Scientist: The target is a bacterial CarD family transcriptional regulator: MLSQLKKGDIVIHPAHGASEVVAIERKEFSGQKRKFLVLKPIMFDMTVYIPEENADHAGLRRPVKRQHFGEVLKVLKQKESKSSDNWQRRFRAYNRKIQSGDLCQVAEVVRNLDRKNRTKGLSTTENILLERAFTILASEYVCVKNVEKEAAYAFFTRALSL

The starting minibinder is: NSKIPIELDGDDEEIRRAILNGYIVLAPKKYLMAYRAIRKLLAEGKKLDVLVDLDPIYIRIKKQ

A model of the two together, with the target as the first chain:
């Protein structure tokens, strides 16, 4: 549950990754003034406005603790899990994992799609999902480990190669 | 300039072009073509606002 968010907090967005709360603003929407979280993703030059009351439903979460990345790394190195032959079921499962609030489940998506990409290539939809999952993983690493984007990308790219 | 929102569920290029033309685009939040259009515009150096991150999402070029 995301209570008591304030300016300066870091949250993880399920589409855009680690983001800073840069403001909380009252904005008019549908004829009513509502409090909005104003987010700035660290990876992208964009601004995202989310009604404060919808933060949990939007899939926002707080960053994991530093030591959690050890388990994330183990997941990236494991053999890919079995998946459904039905692409709609796979798509739904991947989206569920990306939005789950469990970074190890996000890592499973990255692992599975990266491995498929190396052997068979990815569809447009699968590339989008891989990009979203990898963005979350890398951006969260940046914020939690206090490293540069390039170092985060290199870390995960290396982990996936081994 | 973009005073009337337009609802789109077309491909990413249609959504991209509408945003470039100044429309506020409304798209289903889970529609990956809208996400792809956002990423194309960001890669092209454009700055974006997601004005309301609900379902639908409201997307436009960021105003100065």

Colleague: All structures and effects here come from computed predictions of the interface, with nothing measured.

Scientist: The first mutant changes binder lysine 3 to aspartate and leucine 42 to asparagine. Lys3 has no lasting target contact, while Leu42, in the second helix, rests against the target's Phe44 and Met46. What happens?

Colleague: A large predicted loss, with no reliable placement on the target. Losing a hydrophobic contact may matter here, but the two changes can't be separated.

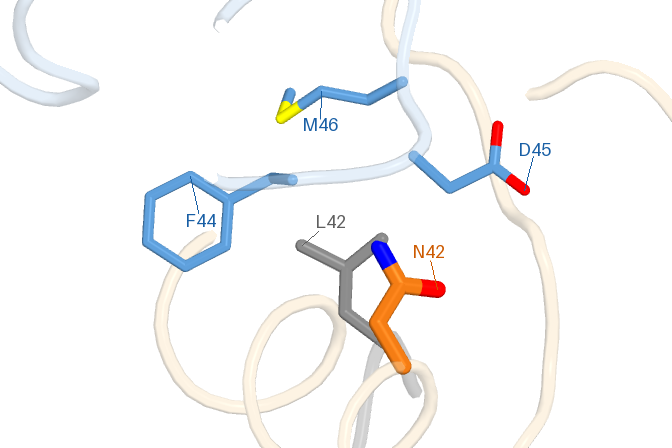
Leucine 42 to asparagine on the parent's pose near Phe44, Asp45 and Met46, with the old side chain gray, the new one orange and target residues blue. Here and below, any dashes link polar atoms that lie close in one sampled model; the description keeps to bonds found in a majority of the models.

Scientist: What about leucine 42 to asparagine with isoleucine 24 to leucine, at a loop position without steady target contact?

Colleague: It ranks far lower, and its position is again uncertain. Suspicion falls on the shared Asn42, at least in this parent.

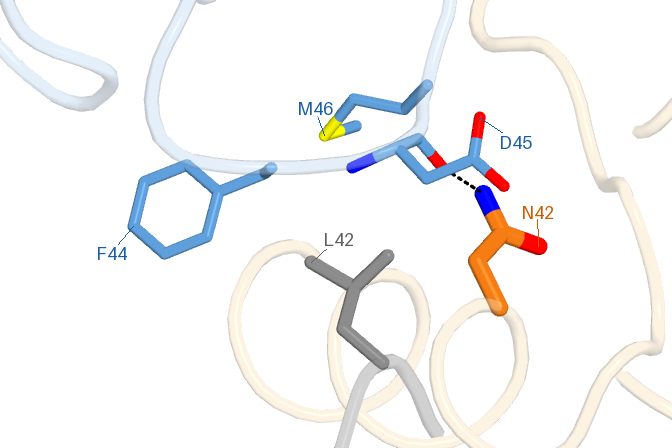
Leucine 42 to asparagine beside target Phe44, Asp45 and Met46.

Scientist: Take tyrosine 35 to lysine and aspartate 53 to leucine. Helical Tyr35 hydrogen-bonds to the target's Ala15 backbone and touches His16, Ile128 and Arg132. Asp53, on the second strand, hydrogen-bonds to target His13, touches Val48 and Ile50, and pairs with the Tyr49 backbone.

Colleague: This is predicted to bind far worse, with no dependable arrangement. Lysine lacks the ring's broad surface and leucine's side chain can't hydrogen-bond, so either could contribute.

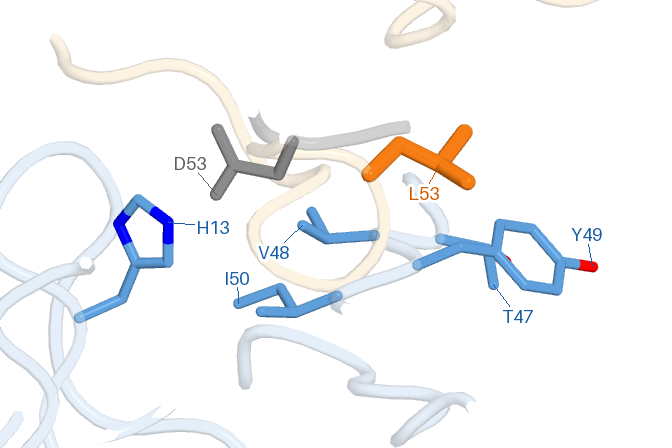
Aspartate 53 to leucine on the parent's pose, near target His13, Val48, Tyr49 and Ile50.

Scientist: And leucine 42 to tyrosine with leucine 51 to serine? Leu42 meets the target's Phe44 and Met46, and strand residue Leu51 only grazes its Lys27, Phe36 and Tyr49.

Colleague: It scores far below the parent and finds no convincing fit. Tyrosine might crowd the target's loop, or serine might weaken the binder's strand.

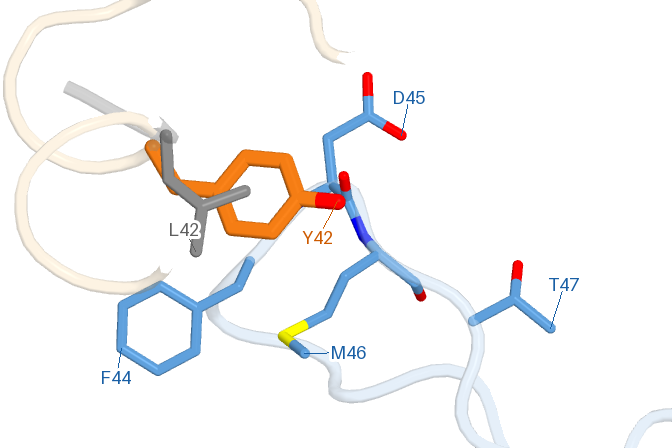
Leucine 42 to tyrosine on the parent's pose, by target Phe44, Asp45 and Met46.

Scientist: Next come lysine 47 to isoleucine and aspartate 53 to glutamate. Loop residue Lys47 forms a salt bridge with target Asp45, and Asp53 bonds to target His13 and Tyr49.

Colleague: The predicted loss is large, and the docking is unresolved. Isoleucine can't form a salt bridge, and glutamate keeps the charge but may reach too far.

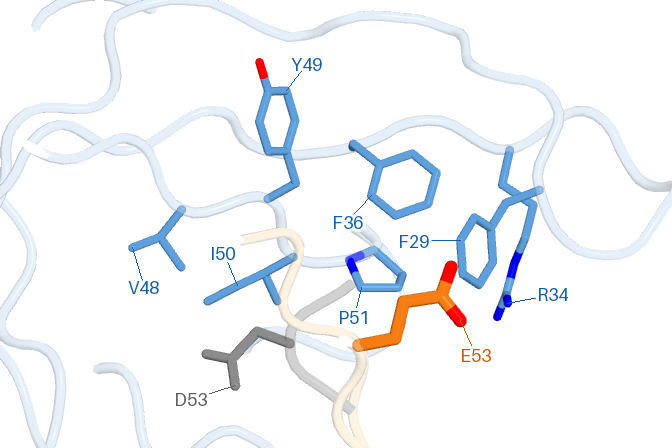
Aspartate 53 to glutamate near target Arg34, Tyr49, Ile50 and Pro51.

Scientist: How about leucine 48 to tryptophan and lysine 62 to serine? Both hydrogen-bond to target Thr47, Leu48 through its strand backbone.

Colleague: That mutant ranks far lower, with no trustworthy complex. Tryptophan has the same backbone groups, but its bulk could disturb how the strands meet.

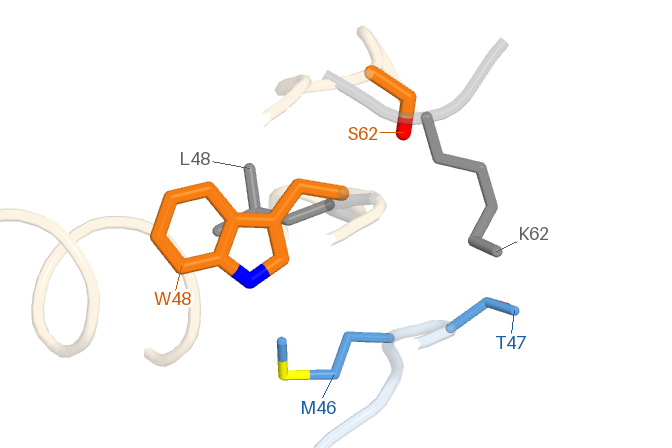
Leucine 48 to tryptophan and lysine 62 to serine near target Met46 and Thr47.

Scientist: Consider tyrosine 35 to tryptophan and arginine 39 to valine. A helical turn from Tyr35, Arg39 hydrogen-bonds to the target's Ala15 and His16, touches Phe44 and forms a salt bridge with Glu131.

Colleague: Predicted binding is far worse, and the placement is doubtful. Valine has neither arginine's reach nor its charge, and the larger ring may fit poorly too.

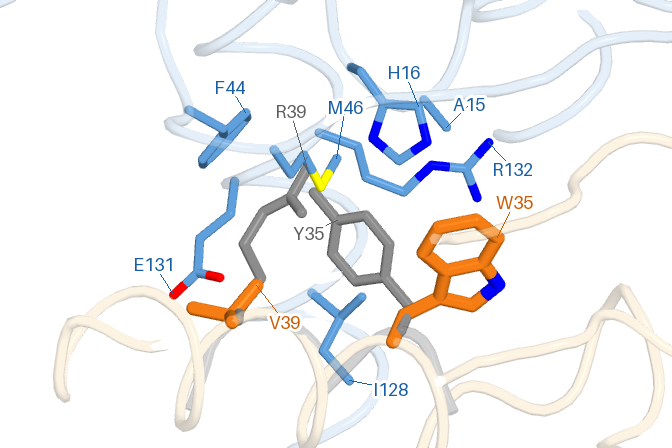
Tyrosine 35 to tryptophan and arginine 39 to valine among target Ala15, His16, Phe44 and Glu131.

Scientist: What of leucine 42 to lysine and lysine 46 to tyrosine? Leu42 lies against target Phe44 and Met46, and loop residue Lys46 just brushes target Asp45.

Colleague: It falls far below the parent, without a settled orientation. A charge beside those hydrophobic residues could be costly, though Tyr46 may share the blame.

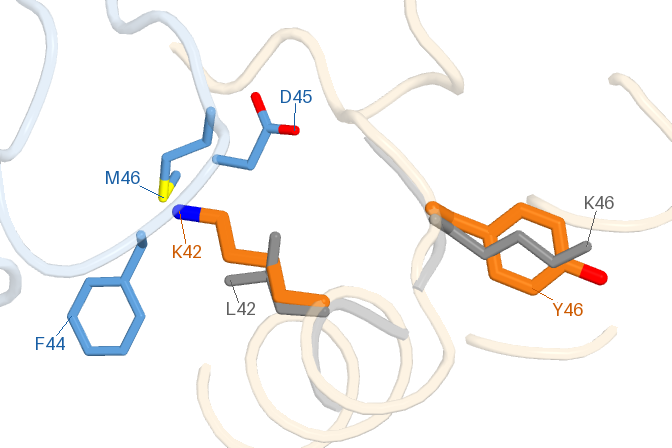
Leucine 42 to lysine and lysine 46 to tyrosine on the parent's pose, near target Phe44, Asp45 and Met46.

Scientist: Now pair leucine 42 to asparagine with arginine 16 to lysine. Arg16, in the first helix, makes no regular target contact.

Colleague: A large predicted loss, with no clear docking. Asn42 has now fared poorly with three different partners, suggesting that this parent relies on the leucine.

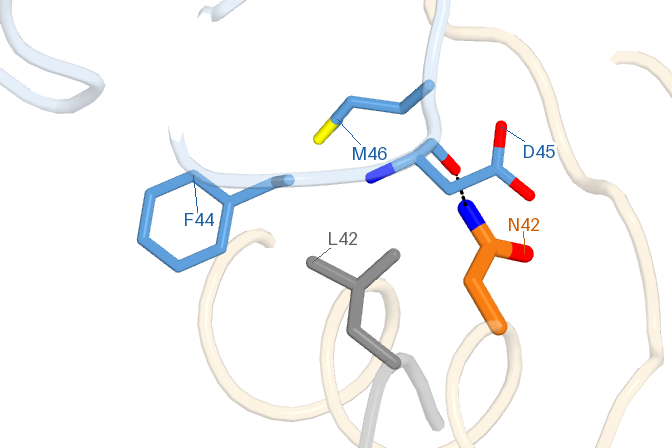
Leucine 42 to asparagine next to target Phe44, Asp45 and Met46.

Scientist: And leucine 32 to phenylalanine with tyrosine 35 to valine? Helical Leu32 nestles against the target's Phe91, Thr125 and Ile128, and Tyr35 spans its Ala15, His16, Ile128 and Arg132.

Colleague: It ranks lower, and no placement is reliable. Both replacements are hydrophobic, so shape or the lost hydroxyl may be the trouble.

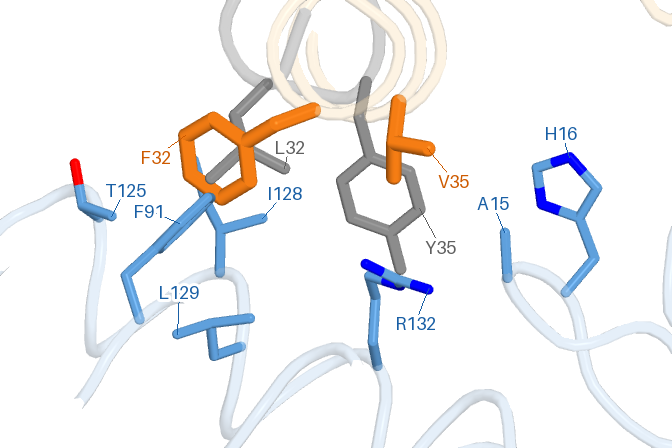
Leucine 32 to phenylalanine and tyrosine 35 to valine near target Ala15, Phe91, Ile128 and Arg132.

Scientist: What about lysine 3 to aspartate with proline 56 to tyrosine, on the third strand? Neither old residue stays in touch with the target.

Colleague: That gives a large predicted gain and becomes the parent. Neither new residue holds a target contact, but binder Lys29, Ile38 and Leu51 now reach the target's His57 backbone, Met46 and Phe29, respectively. Other contacts go, including Asp53's bond to target His13. The contacts don't explain the gain, which may come indirectly through the binder's fold.

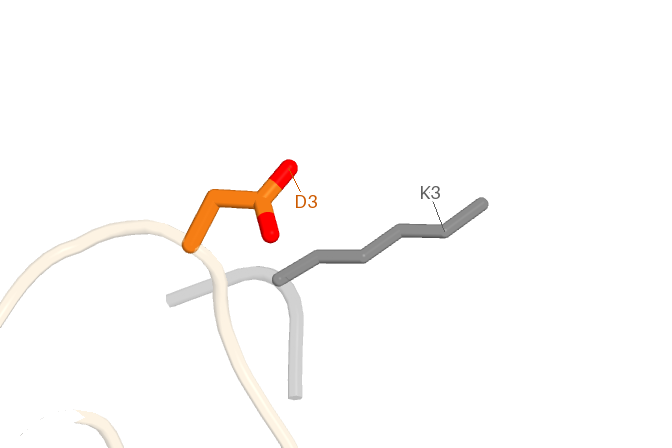
Lysine 3 to aspartate, with no target residue close enough to draw.

Scientist: On this parent, take arginine 36 to glutamate and valine 50 to lysine. Helical Arg36 leans on target Thr124 and Ile128. Strand residue Val50 touches target Met46 and makes backbone bonds with Thr47 and Tyr49.

Colleague: It is predicted to bind far worse, and its position becomes uncertain. Lysine may bury a charge where the strands pair, and glutamate reverses one near target Glu131.

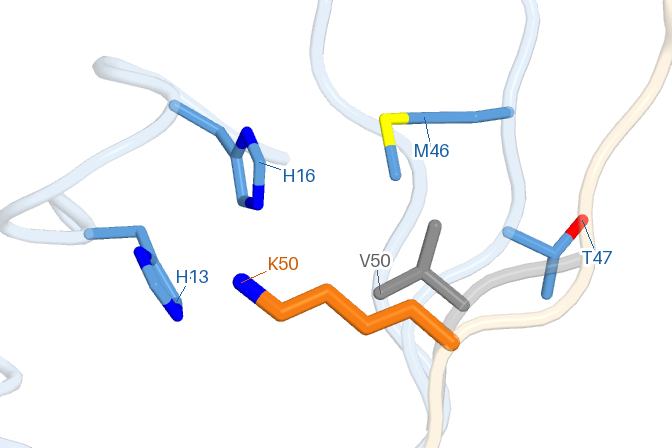
Valine 50 to lysine near target His13, His16, Met46 and Thr47.

Scientist: How do arginine 39 to leucine and leucine 54 to aspartate fare? Arg39 now touches the target's Phe44, pairs with Glu131 and hydrogen-bonds to Thr135. Loop residue Leu54 touches target His57.

Colleague: They score far below the parent. Leu39 still meets target Phe44 and Glu131 but loses the salt bridge and hydrogen bond, while Asp54 trades its old contact for a hydrogen bond to target Asn54. Losing the charge pair is a plausible cause, though it isn't isolated.

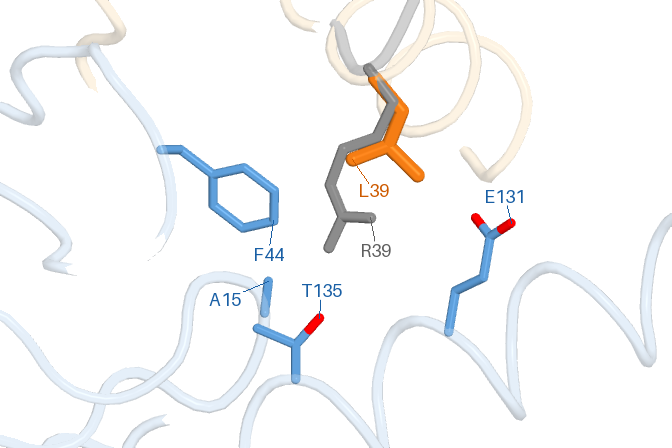
Arginine 39 to leucine beside target Phe44, Glu131 and Thr135.

Scientist: And isoleucine 38 to serine with valine 50 to isoleucine? Ile38 on the helix and Val50 on the strand both touch target Met46.

Colleague: The predicted loss is large. Ile50 keeps that contact and the backbone pairing, but Ser38 no longer engages the target, and Arg39 sits less closely against target Glu131. Poorer hydrophobic cover for Met46 may be responsible, although Ile50's extra bulk could count too.

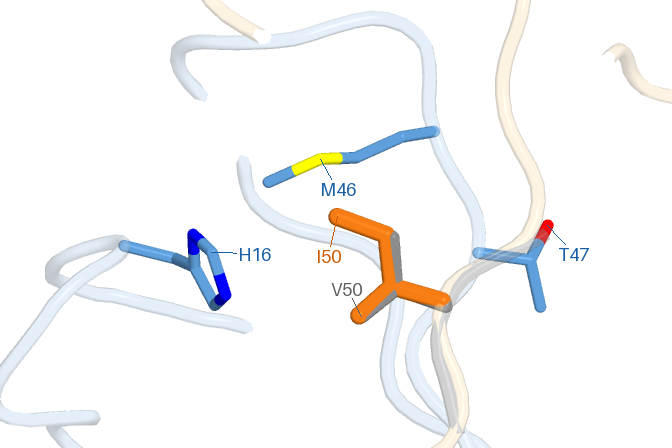
Valine 50 to isoleucine near target His16, Met46 and Thr47.

Scientist: What about aspartate 49 to glutamate and tyrosine 58 to tryptophan? These strand residues touch the target's Tyr49 and Phe29, respectively.

Colleague: The mutant ranks lower. Both contacts survive, and Glu49 adds a hydrogen bond to target Tyr49, but binder Lys29 and Asp53 lose contacts with target His57 and Phe29. Perhaps the larger side chains shift the fit.

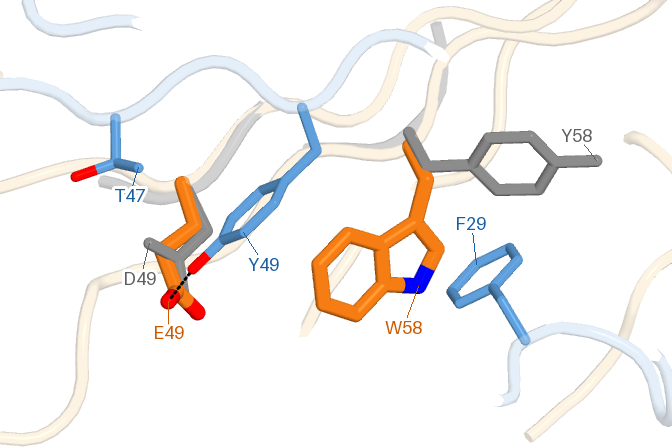
Aspartate 49 to glutamate and tyrosine 58 to tryptophan by target Phe29, Thr47 and Tyr49.

Scientist: Next are tyrosine 31 to histidine and leucine 42 to asparagine. Loop residue Tyr31 has no stable target contact, and Leu42 still touches target Phe44 and Met46.

Colleague: It scores far above the parent and replaces it. His31 makes no steady contact, but Asn42 meets target Asp45 and hydrogen-bonds to its backbone. Binder Met33 gains target Ile128, and Tyr35 moves from the target's Ala15 and His16 toward Phe44 and Glu131. Asparagine's amide suits an exposed backbone, yet given its earlier losses, any benefit probably depends on His31 or the inherited changes.

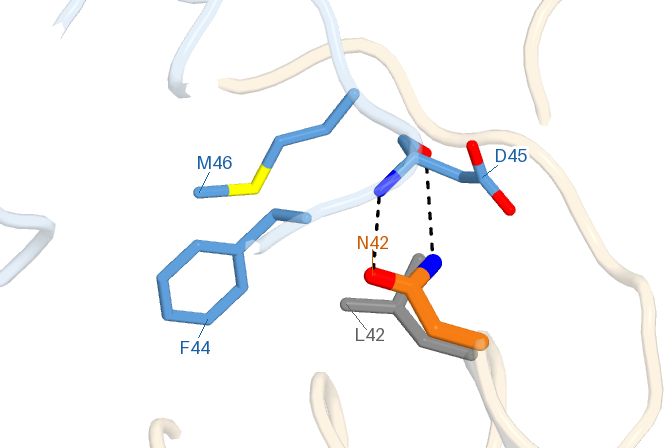
Leucine 42 to asparagine alongside target Phe44, Asp45 and Met46.

Scientist: From there, what about arginine 16 to lysine and lysine 62 to alanine? Arg16 doesn't engage the target, and Lys62 hydrogen-bonds to target Thr47.

Colleague: The ranking is about level, so the parent stays. Neither new residue holds a target contact, which suggests that Lys62's bond is dispensable here.

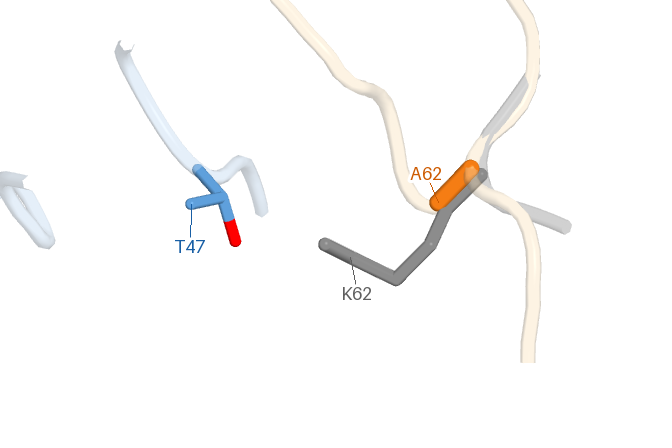
Lysine 62 to alanine near target Thr47.

Scientist: And arginine 16 to lysine with isoleucine 24 to leucine, both without lasting target contacts?

Colleague: Predicted binding is essentially unchanged, and the parent is kept. These conservative replacements gain no contacts, which fits Asn42 having caused the earlier losses they accompanied, though the parent differs.

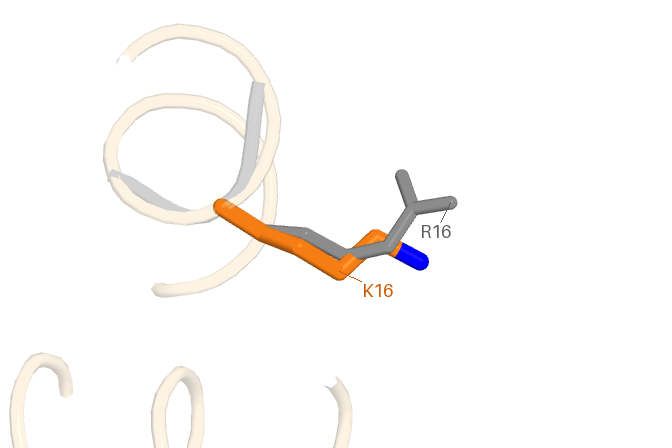
Arginine 16 to lysine, with no target residue near enough to show.

Scientist: Which design ranks highest overall?

Colleague: The one with lysine 3 to aspartate, tyrosine 31 to histidine, leucine 42 to asparagine and proline 56 to tyrosine. It ranks far above the start, with a confidently predicted interface: NSDIPIELDGDDEEIRRAILNGYIVLAPKKHLMAYRAIRKLNAEGKKLDVLVDLDYIYIRIKKQ

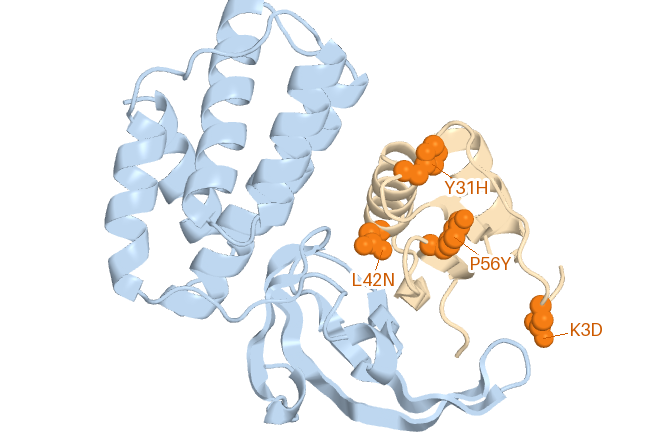
The final complex, with the target pale blue, the binder pale orange and the changed side chains as orange spheres.

Scientist: So what does this target want from a binder?

Colleague: The predictions favor a helix and a strand acting together. On the binder's helix, hydrophobic Leu32 and Met33 cover target Ile128, Tyr35 lays its ring against target Phe44, Ile128 and Arg132, and Ile38 also meets Phe44. Long, positive Arg39 pairs with target Glu131. At position 42, asparagine can bond to the target's Asp45 backbone, but it is favored only alongside the other retained changes.

On the strand, binder residues 48, 50 and 52 pair their backbones with target Asp45, Thr47 and Tyr49. The predictions favor compact, nonpolar Val50 against target Met46, Leu51 and Tyr58 against target Phe29, and Asp53 for a salt bridge to target Arg34.

They argue against replacing Tyr35, removing Arg39's charge, making positions 38 or 50 polar, or adding bulk along the strand, though each warning rests on paired changes. Lys62 appears expendable, while positions without target contacts may still shape the fit.